The starting design was a 63-residue helical minibinder, modelled against a MarR family transcriptional regulator from Acidimicrobiia.

Target sequence: MTRTAVDLPPHRGSGPIDPSPGEPPERLTVKPWWDSRLALVGVRPDDPYVERFWLAIVGPSTVVLLRRFTRGLDEHPEGFRVGLLETSLALGLGRGTGRNAPISRTLARAETFGLMRRTGEHGLQVRTHLPVLSARQVRQLPPVLRRVHADWVRIHRTDRP

Starting binder: MKYTFEEASDFLSEAGEKLGRSGKYYKPVEEAFRLFRRAAAQGNEEGIQEVVERLQKLYDEYQ

A model of the two together, with the target as the first chain:
């Protein structure tokens, strides 16, 4: 019996040097994203304003992710590393970490709204302060929230010189 | 040197853009900005000067 000597090279996932199956999950390096304008007039991601108003725009998983990363940066101002799977599980988003997984969609939404940005292959910058909602974003809120937002602005802006 | 509110705000913005992007200085700079906003809201001119002095020391150390 004659066997063919030709073997295809092993397929190794997404790249030529990609490791074998079982490689450790993706990790991100989280660093602060400073903007002095936002530091003067914006709010920290863990401010009640974010839960009250940004929640309607970006959804609950994005708000909780921002709060979690803000706590991490409070403890490690130089930045910290975090596992994507570990983060997903900590947020109750399940074990998926592929492109369409809830954790991945959460990160993409944060980037779409300019609250986080990717920096290099594994870097992620997180805004230290979020802007207040734009007039356009406020108009997209339900009527009750638009009124609550106007009251918030009156209280928090009228005590400035 | 005595800073007006506007001069202090300009200085914080300039220093913050350099220092706030540094992991080493991010937290002290964030605190300075917080104290500035509080002092400004209270009309506390002495507080403004103290924040500027605090941030100036960090800025000098940064360079």
């Amino acid at each position: 019996m004659t066997r063919t000597a030709v073997d295809l090279p092993p397929h190794r996932g997404s790249g030529p040097i990609d490791p074998s199956p079982g490689e450790p999950p993706e990790r991100l390096t989280v660093k602060p994203w400073w903007d002095s304008r936002l530091a003067l007039v914006g709010v920290r991601p863990d401010d009640p304003y974010v839960e009250r108003f940004w929640l309607a725009i970006v959804g609950p998983s994005t708000v909780v992710l921002l709060r979690r990363f803000t706590r991490g940066l409070d403890e490690h101002p130089e930045g910290f590393r975090v596992g994507l799977l570990e983060t997903s599980l900590a947020l109750g988003l399940g074990r998926g970490t592929g492109r369409n997984a809830p954790i991945s969609r959460t990160l993409a939404r944060a980037e779409t709204f300019g609250l986080m940005r990717r920096t290099g292959e594994h870097g992620l910058q997180v805004r230290t302060h979020l802007p207040v909602l734009s007039a356009r974003q406020v108009r997209q809120l339900p009527p009750v929230l638009r009124r609550v937002h106007a009251d918030w602005v009156r209280i928090h802006r009228t005590d400035r010189p | 040197m005595k800073y007006t509110f506007e001069e202090a705000s300009d200085f914080l913005s300039e220093a913050g853009e350099k220092l706030g992007r540094s992991g080493k200085y991010y937290k002290p700079v964030e605190e300075a900005f917080r104290l500035f906003r509080r002092a400004a809201a209270q009309g506390n001119e002495e507080g403004i000067q103290e924040v500027v002095e605090r941030l100036q020391k960090l800025y000098d150390e940064y360079q």

All structures here, and all verdicts on whether a mutation strengthened, weakened or maintained binding, came from computation rather than measurement.

The binder's first helix lay along target residues Trp34 to Ser36, making hydrogen bonds through Ser13, Gly16 and Glu17. Its second helix gathered Tyr26, Val29 and Phe33 around the target's Trp34, set Lys27 and Glu30 opposite the target's Asp74 and Arg44, and brought Phe36 and Arg37 against the target's Leu40. Farther along, binder Ala40 and Ala41 touched the target's C-terminal tail.

Alanine in place of Leu12, in the first helix, scored far below the starting design. The leucine had only grazed target Ser36, yet the mutant could not be placed reliably on the target. So faint a contact hardly explains the loss, and the leucine's bulk may instead have supported the binder's own fold.

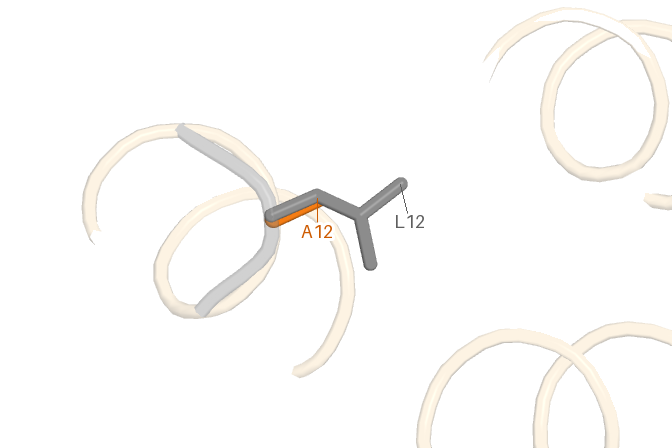
Alanine in place of Leu12, with the old side chain gray and the new one orange; target residues, blue in close-ups, are here too distant to be drawn. Throughout, dashed lines are the polar contacts of just the one model drawn; the description keeps to bonds found in a majority of the models.

Methionine in place of Leu12 was computed to be unfavorable, though less severely. It brushed target Ser36 just as leucine had. A long nonpolar side chain plausibly filled some of the space that alanine left empty, without reproducing leucine's branched shape.

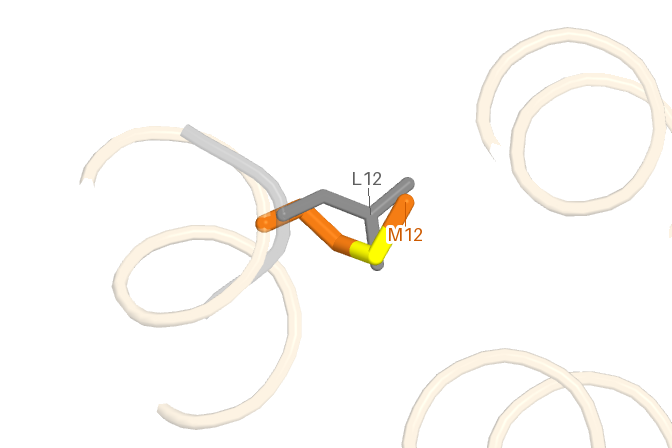
Methionine in place of Leu12, with no target residue near enough to draw.

Arginine in place of Lys27, in the second helix, was expected to hurt greatly. Both residues formed a salt bridge with target Asp74 and lay near the positive charge of target Arg44. Arginine, however, gave up the packing against target Pro77, and the neighboring binder Tyr26 lost touch with target Pro32. The broad guanidinium group may have preserved the charge pairing at the expense of the surrounding fit.

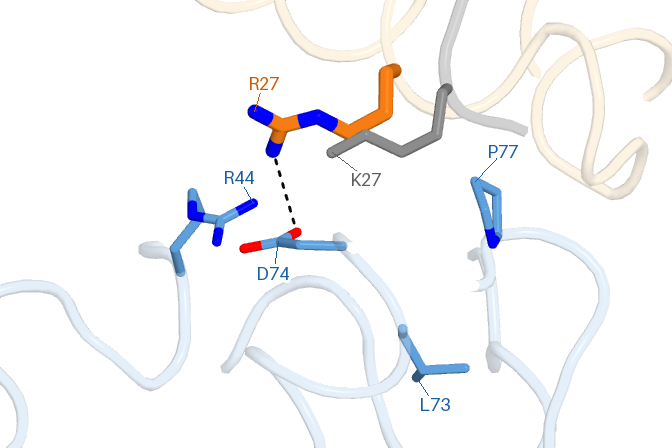
Arginine in place of Lys27, beside target Arg44, Leu73, Asp74 and Pro77.

With threonine in place of Glu17, in the first helix, the design was expected to be a much weaker binder. Glutamate had rested against target Ser36 and hydrogen-bonded to both its side chain and its backbone. Threonine kept the bond to the serine side chain, and the one made by the binder's main chain, but lost the packing and the bond to the target's backbone. Its short, neutral side chain was probably a poor substitute for a carboxylate as an acceptor.

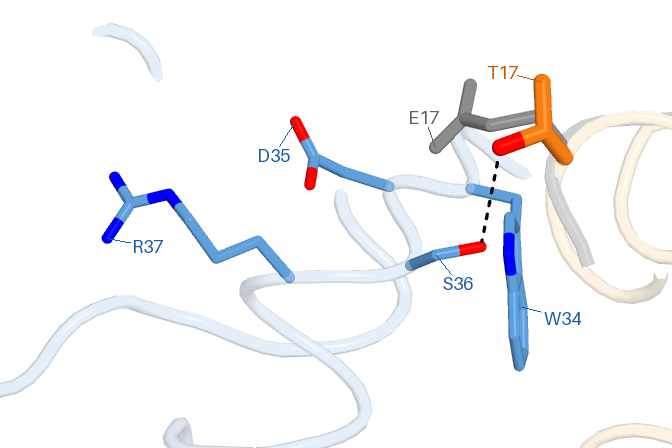
Threonine in place of Glu17, with target Trp34, Asp35, Ser36 and Arg37.

Aspartate in place of Glu17 scored above the starting design and became the current lead, on which further mutants were built. It retained glutamate's hydrogen bonds with target Ser36, including the backbone bond that threonine lacked, and remained near the like charge of target Asp35. Packing against Ser36 was lost, as was binder Glu30's contact with target His129. The comparison with threonine suggested that the carboxylate mattered more than the packing, although the contacts did not reveal why the shorter acid was preferred.

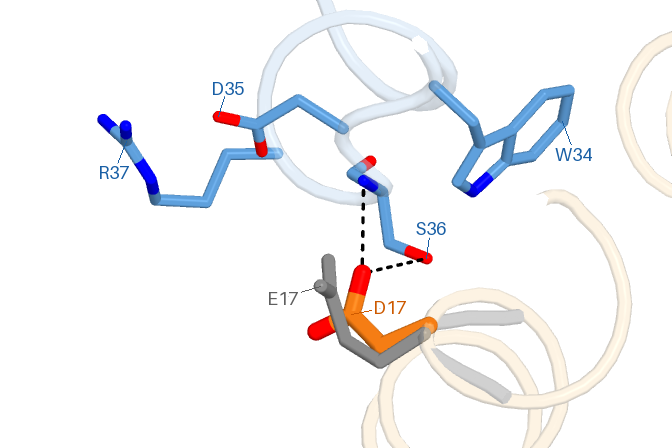
Aspartate in place of Glu17, with target Trp34, Asp35, Ser36 and Arg37.

Tryptophan in place of Phe33 was computed to be highly unfavorable relative to the current lead. From the middle of the second helix, phenylalanine had nestled among target Trp34, Ser36, Ala39 and Leu40. No dependable binding geometry emerged with tryptophan, whose fused rings may have been too large for that space.

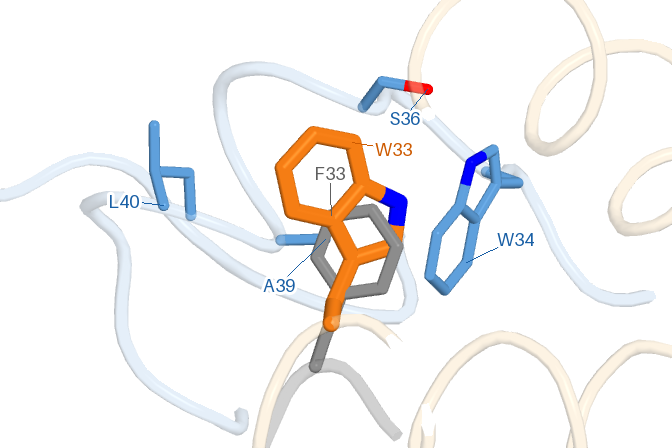
Tryptophan in place of Phe33, among target Trp34, Ser36, Ala39 and Leu40.

Histidine in place of Phe33 also scored far below the current lead, and its position on the target was uncertain. Histidine is aromatic and smaller than phenylalanine, so excess bulk could not account for this result. Its polar ring nitrogens were probably ill suited to burial against the target's Trp34, Ala39 and Leu40.

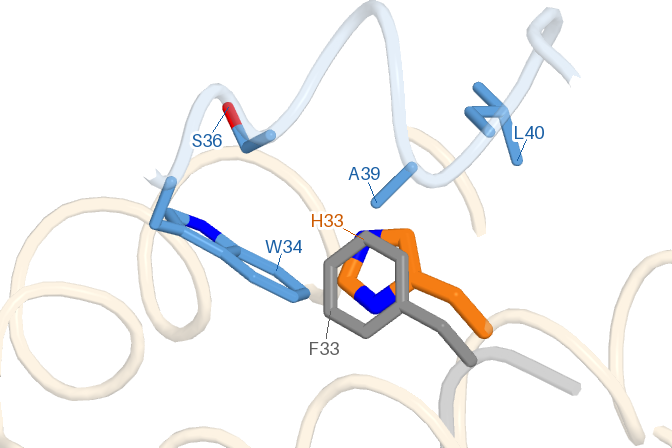
Histidine in place of Phe33, among target Trp34, Ser36, Ala39 and Leu40.

Tyrosine in place of the binder's Arg37 was expected to hurt badly. This second-helix arginine had lain against target Leu40 and Val41 while hydrogen-bonding to the backbone of target Ala39, Leu40 and Gly42. A target helix ends there, and the free carbonyls at such an end are natural partners for a guanidinium group. Tyrosine's lone hydroxyl presumably could not replace that network, and the mutant had no well-defined docking arrangement.

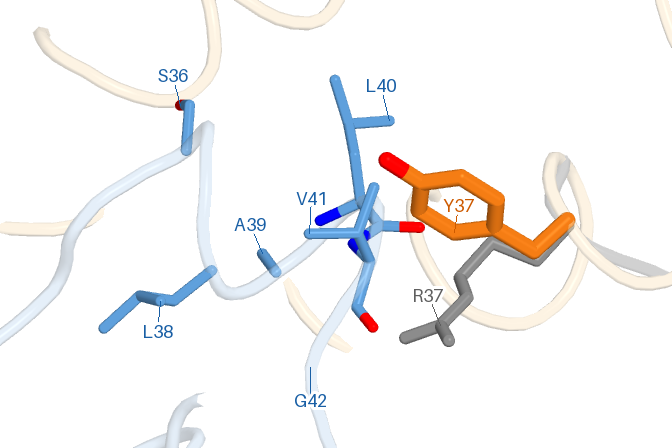
Tyrosine in place of binder Arg37, overlaid on the earlier design's pose, with target Ser36, Leu38, Ala39, Leu40, Val41 and Gly42.

The mutant with valine in place of Phe36, also in the second helix, was expected to be a weaker binder. The phenyl ring had pressed against target Leu40, which the shorter valine scarcely reached. Elsewhere, binder Tyr26 left target Pro32, and binder Lys27 moved away from target Arg44 and traded its salt bridge with target Asp74 for a bond to that residue's backbone. A new hydrogen bond from binder Arg21 to the backbone of target Trp34 apparently did not make up the difference.

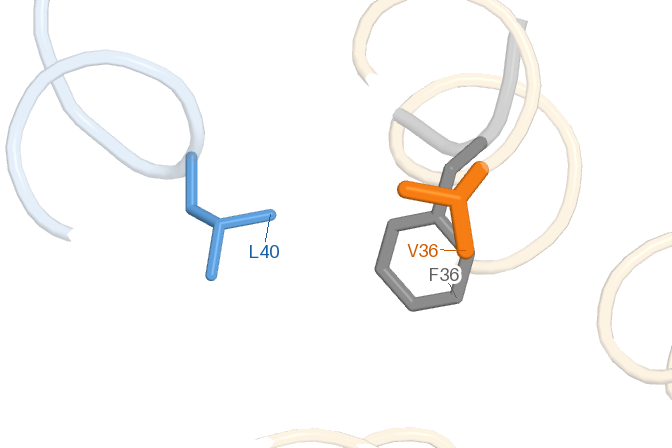
Valine in place of Phe36, next to target Leu40.

Glutamate in place of Phe33 was computed to be strongly unfavorable. The snug fit against target Trp34, Ser36, Ala39 and Leu40 gave way to a complex that could not be modelled with confidence. Stripping water from a carboxylate is costly, and this largely nonpolar patch likely offered little in return.

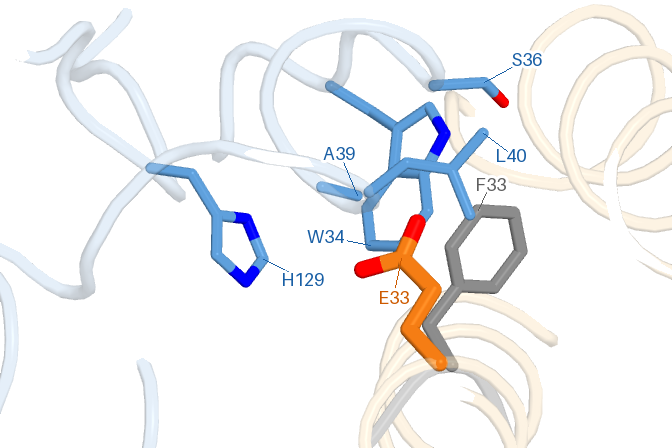
Glutamate in place of Phe33, overlaid on the earlier design's pose, with target Trp34, Ser36, Ala39, Leu40 and His129.

Aspartate in place of Lys27 scored far below the current lead. Lysine had paired with target Asp74 and leaned on target Pro77, whereas the mutant found no convincing placement. Although an acid might have attracted the nearby target Arg44, it would also have faced Asp74 with a like charge and had little hydrocarbon to offer the proline.

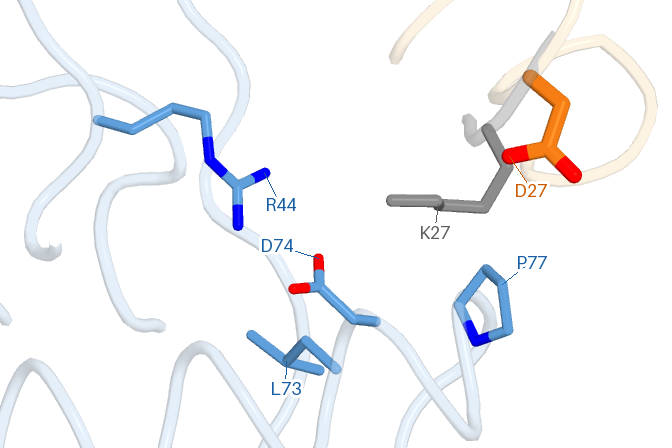
Aspartate in place of Lys27, beside target Arg44, Leu73, Asp74 and Pro77.

Glutamine in place of Phe33 was expected to give a far weaker binder, again with an unresolved binding mode. Because glutamine is neutral, charge alone seemed an insufficient explanation for the glutamate result. Taken together, the replacements suggested that the patch between target Trp34 and Leu40 favored both the size and the nonpolar character of a phenyl ring.

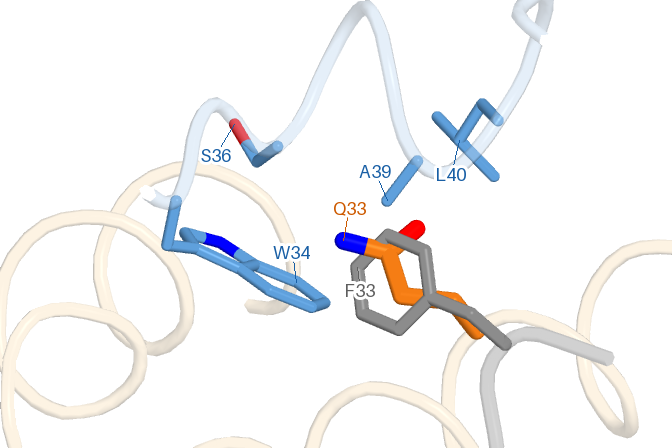
Glutamine in place of Phe33, among target Trp34, Ser36, Ala39 and Leu40.

Proline in place of Gly16 was computed to be very unfavorable. Glycine's main chain had hydrogen-bonded to target Trp34, and with proline no trustworthy complex was obtained. Proline lacks an amide hydrogen and tends to bend a helix, so it may have distorted the stretch of the first helix that met target Trp34 and Ser36.

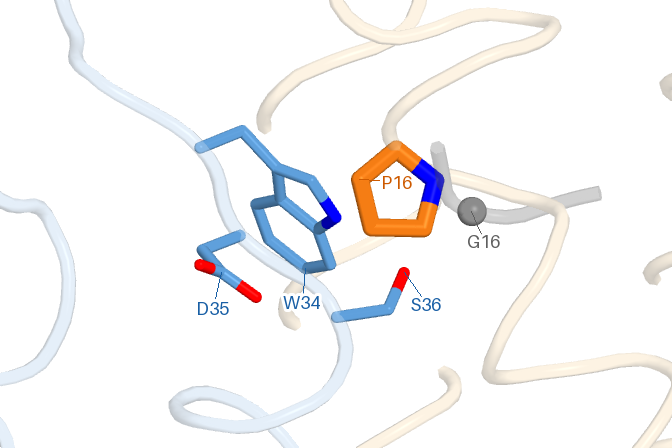
Proline in place of Gly16, overlaid on the earlier design's pose, with target Trp34, Asp35 and Ser36.

Asparagine in place of Tyr25 was expected to help, and this mutant, which also carried Asp17, became the current lead. In the loop before the second helix, tyrosine had made no lasting contact with the target, whereas asparagine settled against target Pro77. Binder Arg21 now lay against target Trp34 and hydrogen-bonded to its backbone, and binder Glu30 regained target His129. Asparagine readily adopts turn conformations and may have let the loop seat both flanking helices better.

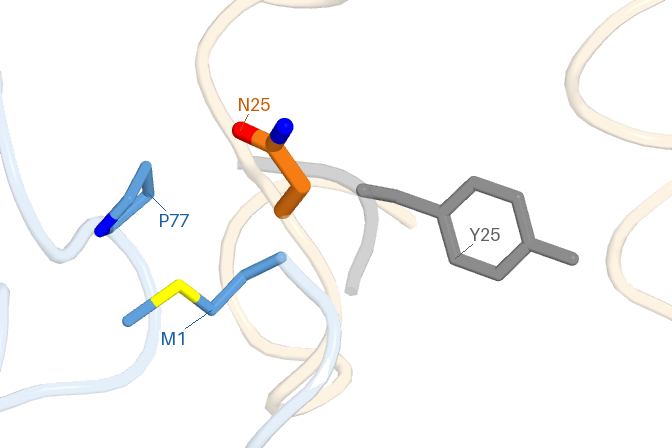
Asparagine in place of Tyr25, with target Met1 and Pro77.

Leucine in place of Val29, in the second helix, scored about level with the current lead and was not carried forward. Either side chain supplied a nonpolar surface for target Trp34, so the position seemed to have room for an extra carbon. Binder Arg21 lost its contacts with that tryptophan, suggesting that they contributed little or that leucine compensated for them.

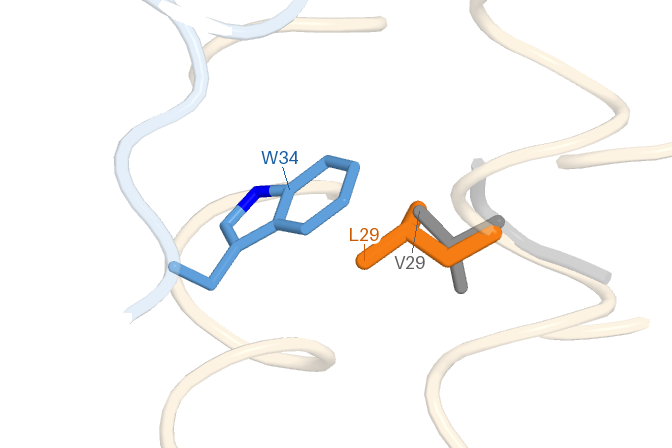
Leucine in place of Val29, next to target Trp34.

Arginine in place of Glu30, in the second helix, was expected to hurt. Glutamate had formed a salt bridge with target Arg44 and touched target Trp34 and His129, while sitting near the like charge of target Asp74. Arginine reversed this arrangement, pairing with Asp74 but lying against the positive Arg44, and it kept Trp34 while losing His129. Binder Lys27 gained a bond to the backbone of target Asp74 and binder Ala40 reached target Pro161, but binder Arg21 and Asn25 lost their contacts. On balance, target Arg44 appeared to be the better charge partner for this position.

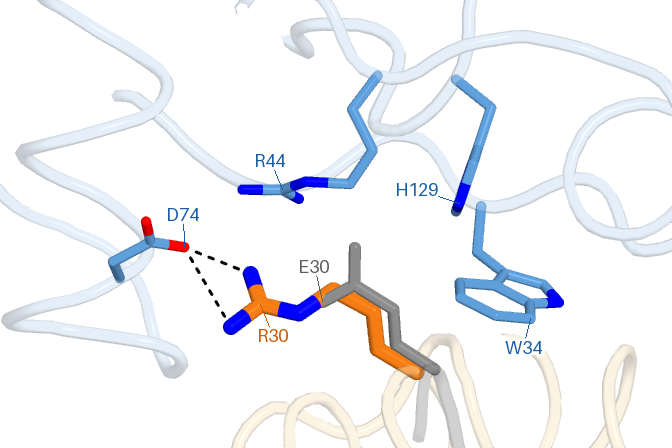
Arginine in place of Glu30, with target Trp34, Arg44, Asp74 and His129.

Valine in place of Ser13, in the first helix, was computed to be roughly neutral, and serine was retained. The hydrogen bond to target Ser36 came from the binder's main chain and survived the exchange. Valine added packing against the target's Ser36 and Arg37, but covering these polar residues brought no evident benefit.

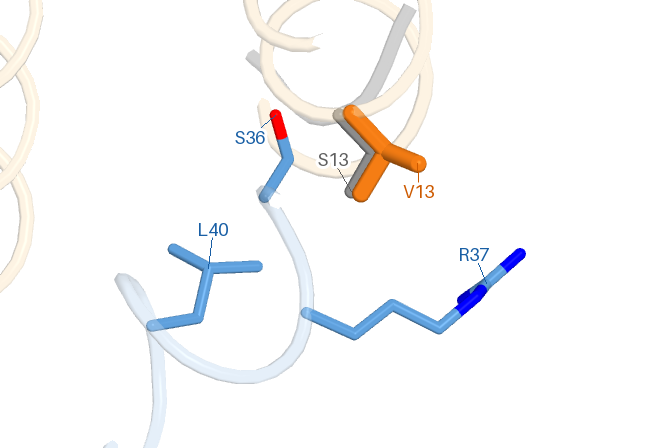
Valine in place of Ser13, with target Ser36, Arg37 and Leu40.

With valine in place of Leu55, binding was expected to stay much the same, and the current lead stood. Neither residue engaged the target consistently from this site in the third helix, where the binder apparently accommodated a smaller nonpolar side chain.

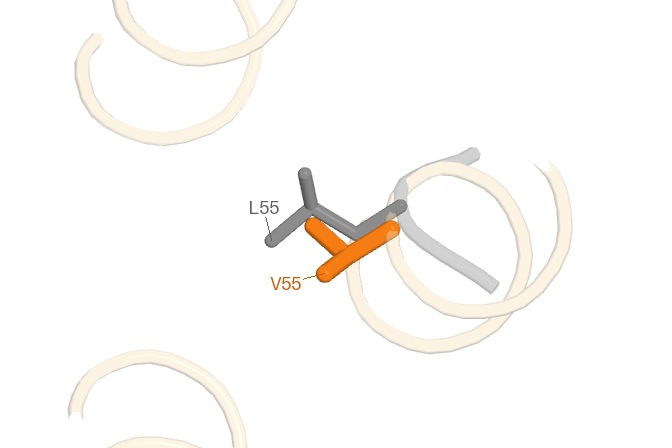
Valine in place of Leu55, with no target residue near enough to draw.

Serine in place of Glu30 scored far below the current lead. It still touched target Trp34 but lost the salt bridge to target Arg44 and the contact with target His129. As in the arginine mutant, binder Arg21 and Asn25 disengaged while binder Lys27 bonded to the backbone of target Asp74. Serine formed no replacement salt bridge, which may explain why its penalty was larger than arginine's despite the relief of like-charge repulsion.

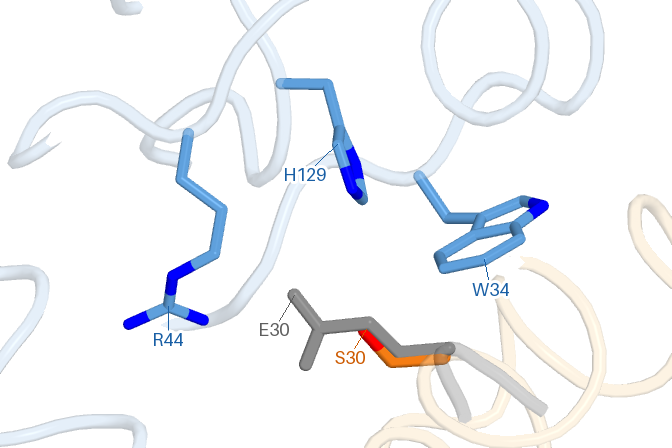
Serine in place of Glu30, with target Trp34, Arg44 and His129.

The best design overall carried aspartate in place of Glu17 and asparagine in place of Tyr25. It scored far above the starting design, and its interface was predicted with confidence.

Final binder: MKYTFEEASDFLSEAGDKLGRSGKNYKPVEEAFRLFRRAAAQGNEEGIQEVVERLQKLYDEYQ

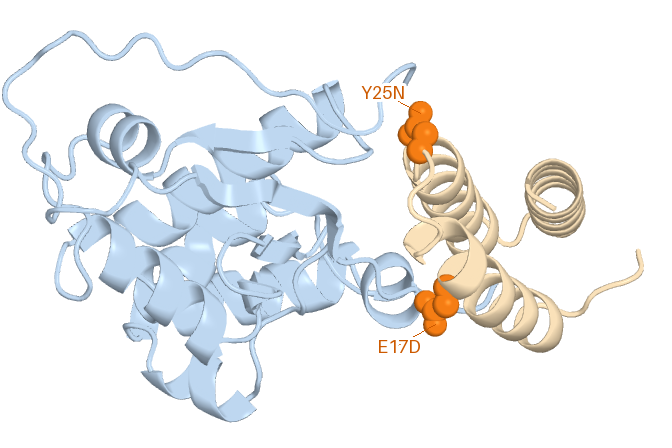
The final complex, with the target pale blue, the binder pale orange and the changed side chains, Asp17 and Asn25, as orange spheres.

The predictions favored a binder that covered the target's Trp34 and Leu40 with well-fitted nonpolar side chains. Phenylalanine at binder position 33 was far preferable to the larger, polar and charged alternatives tried, and phenylalanine at 36 reached Leu40 better than valine did. Valine or leucine served at 29, alongside Tyr26, which was never varied. Around this center, the favored binder residues were an acid at 17, preferably aspartate, for target Ser36; asparagine at 25 for target Pro77; lysine at 27 for target Asp74; glutamate at 30 for target Arg44; and arginine at 37 for the backbone at the end of the target helix.

Binder positions 13 and 55 accepted valine without gain. The changes the predictions disfavored were proline at 16, alanine or methionine for Leu12, loss of the phenyl rings at 33 and 36, and removal or reversal of the charges at 17, 27, 30 and 37. Even arginine at 27, which kept the charge, was computed to be a poor substitute, suggesting that this surface selected for side-chain shape as well.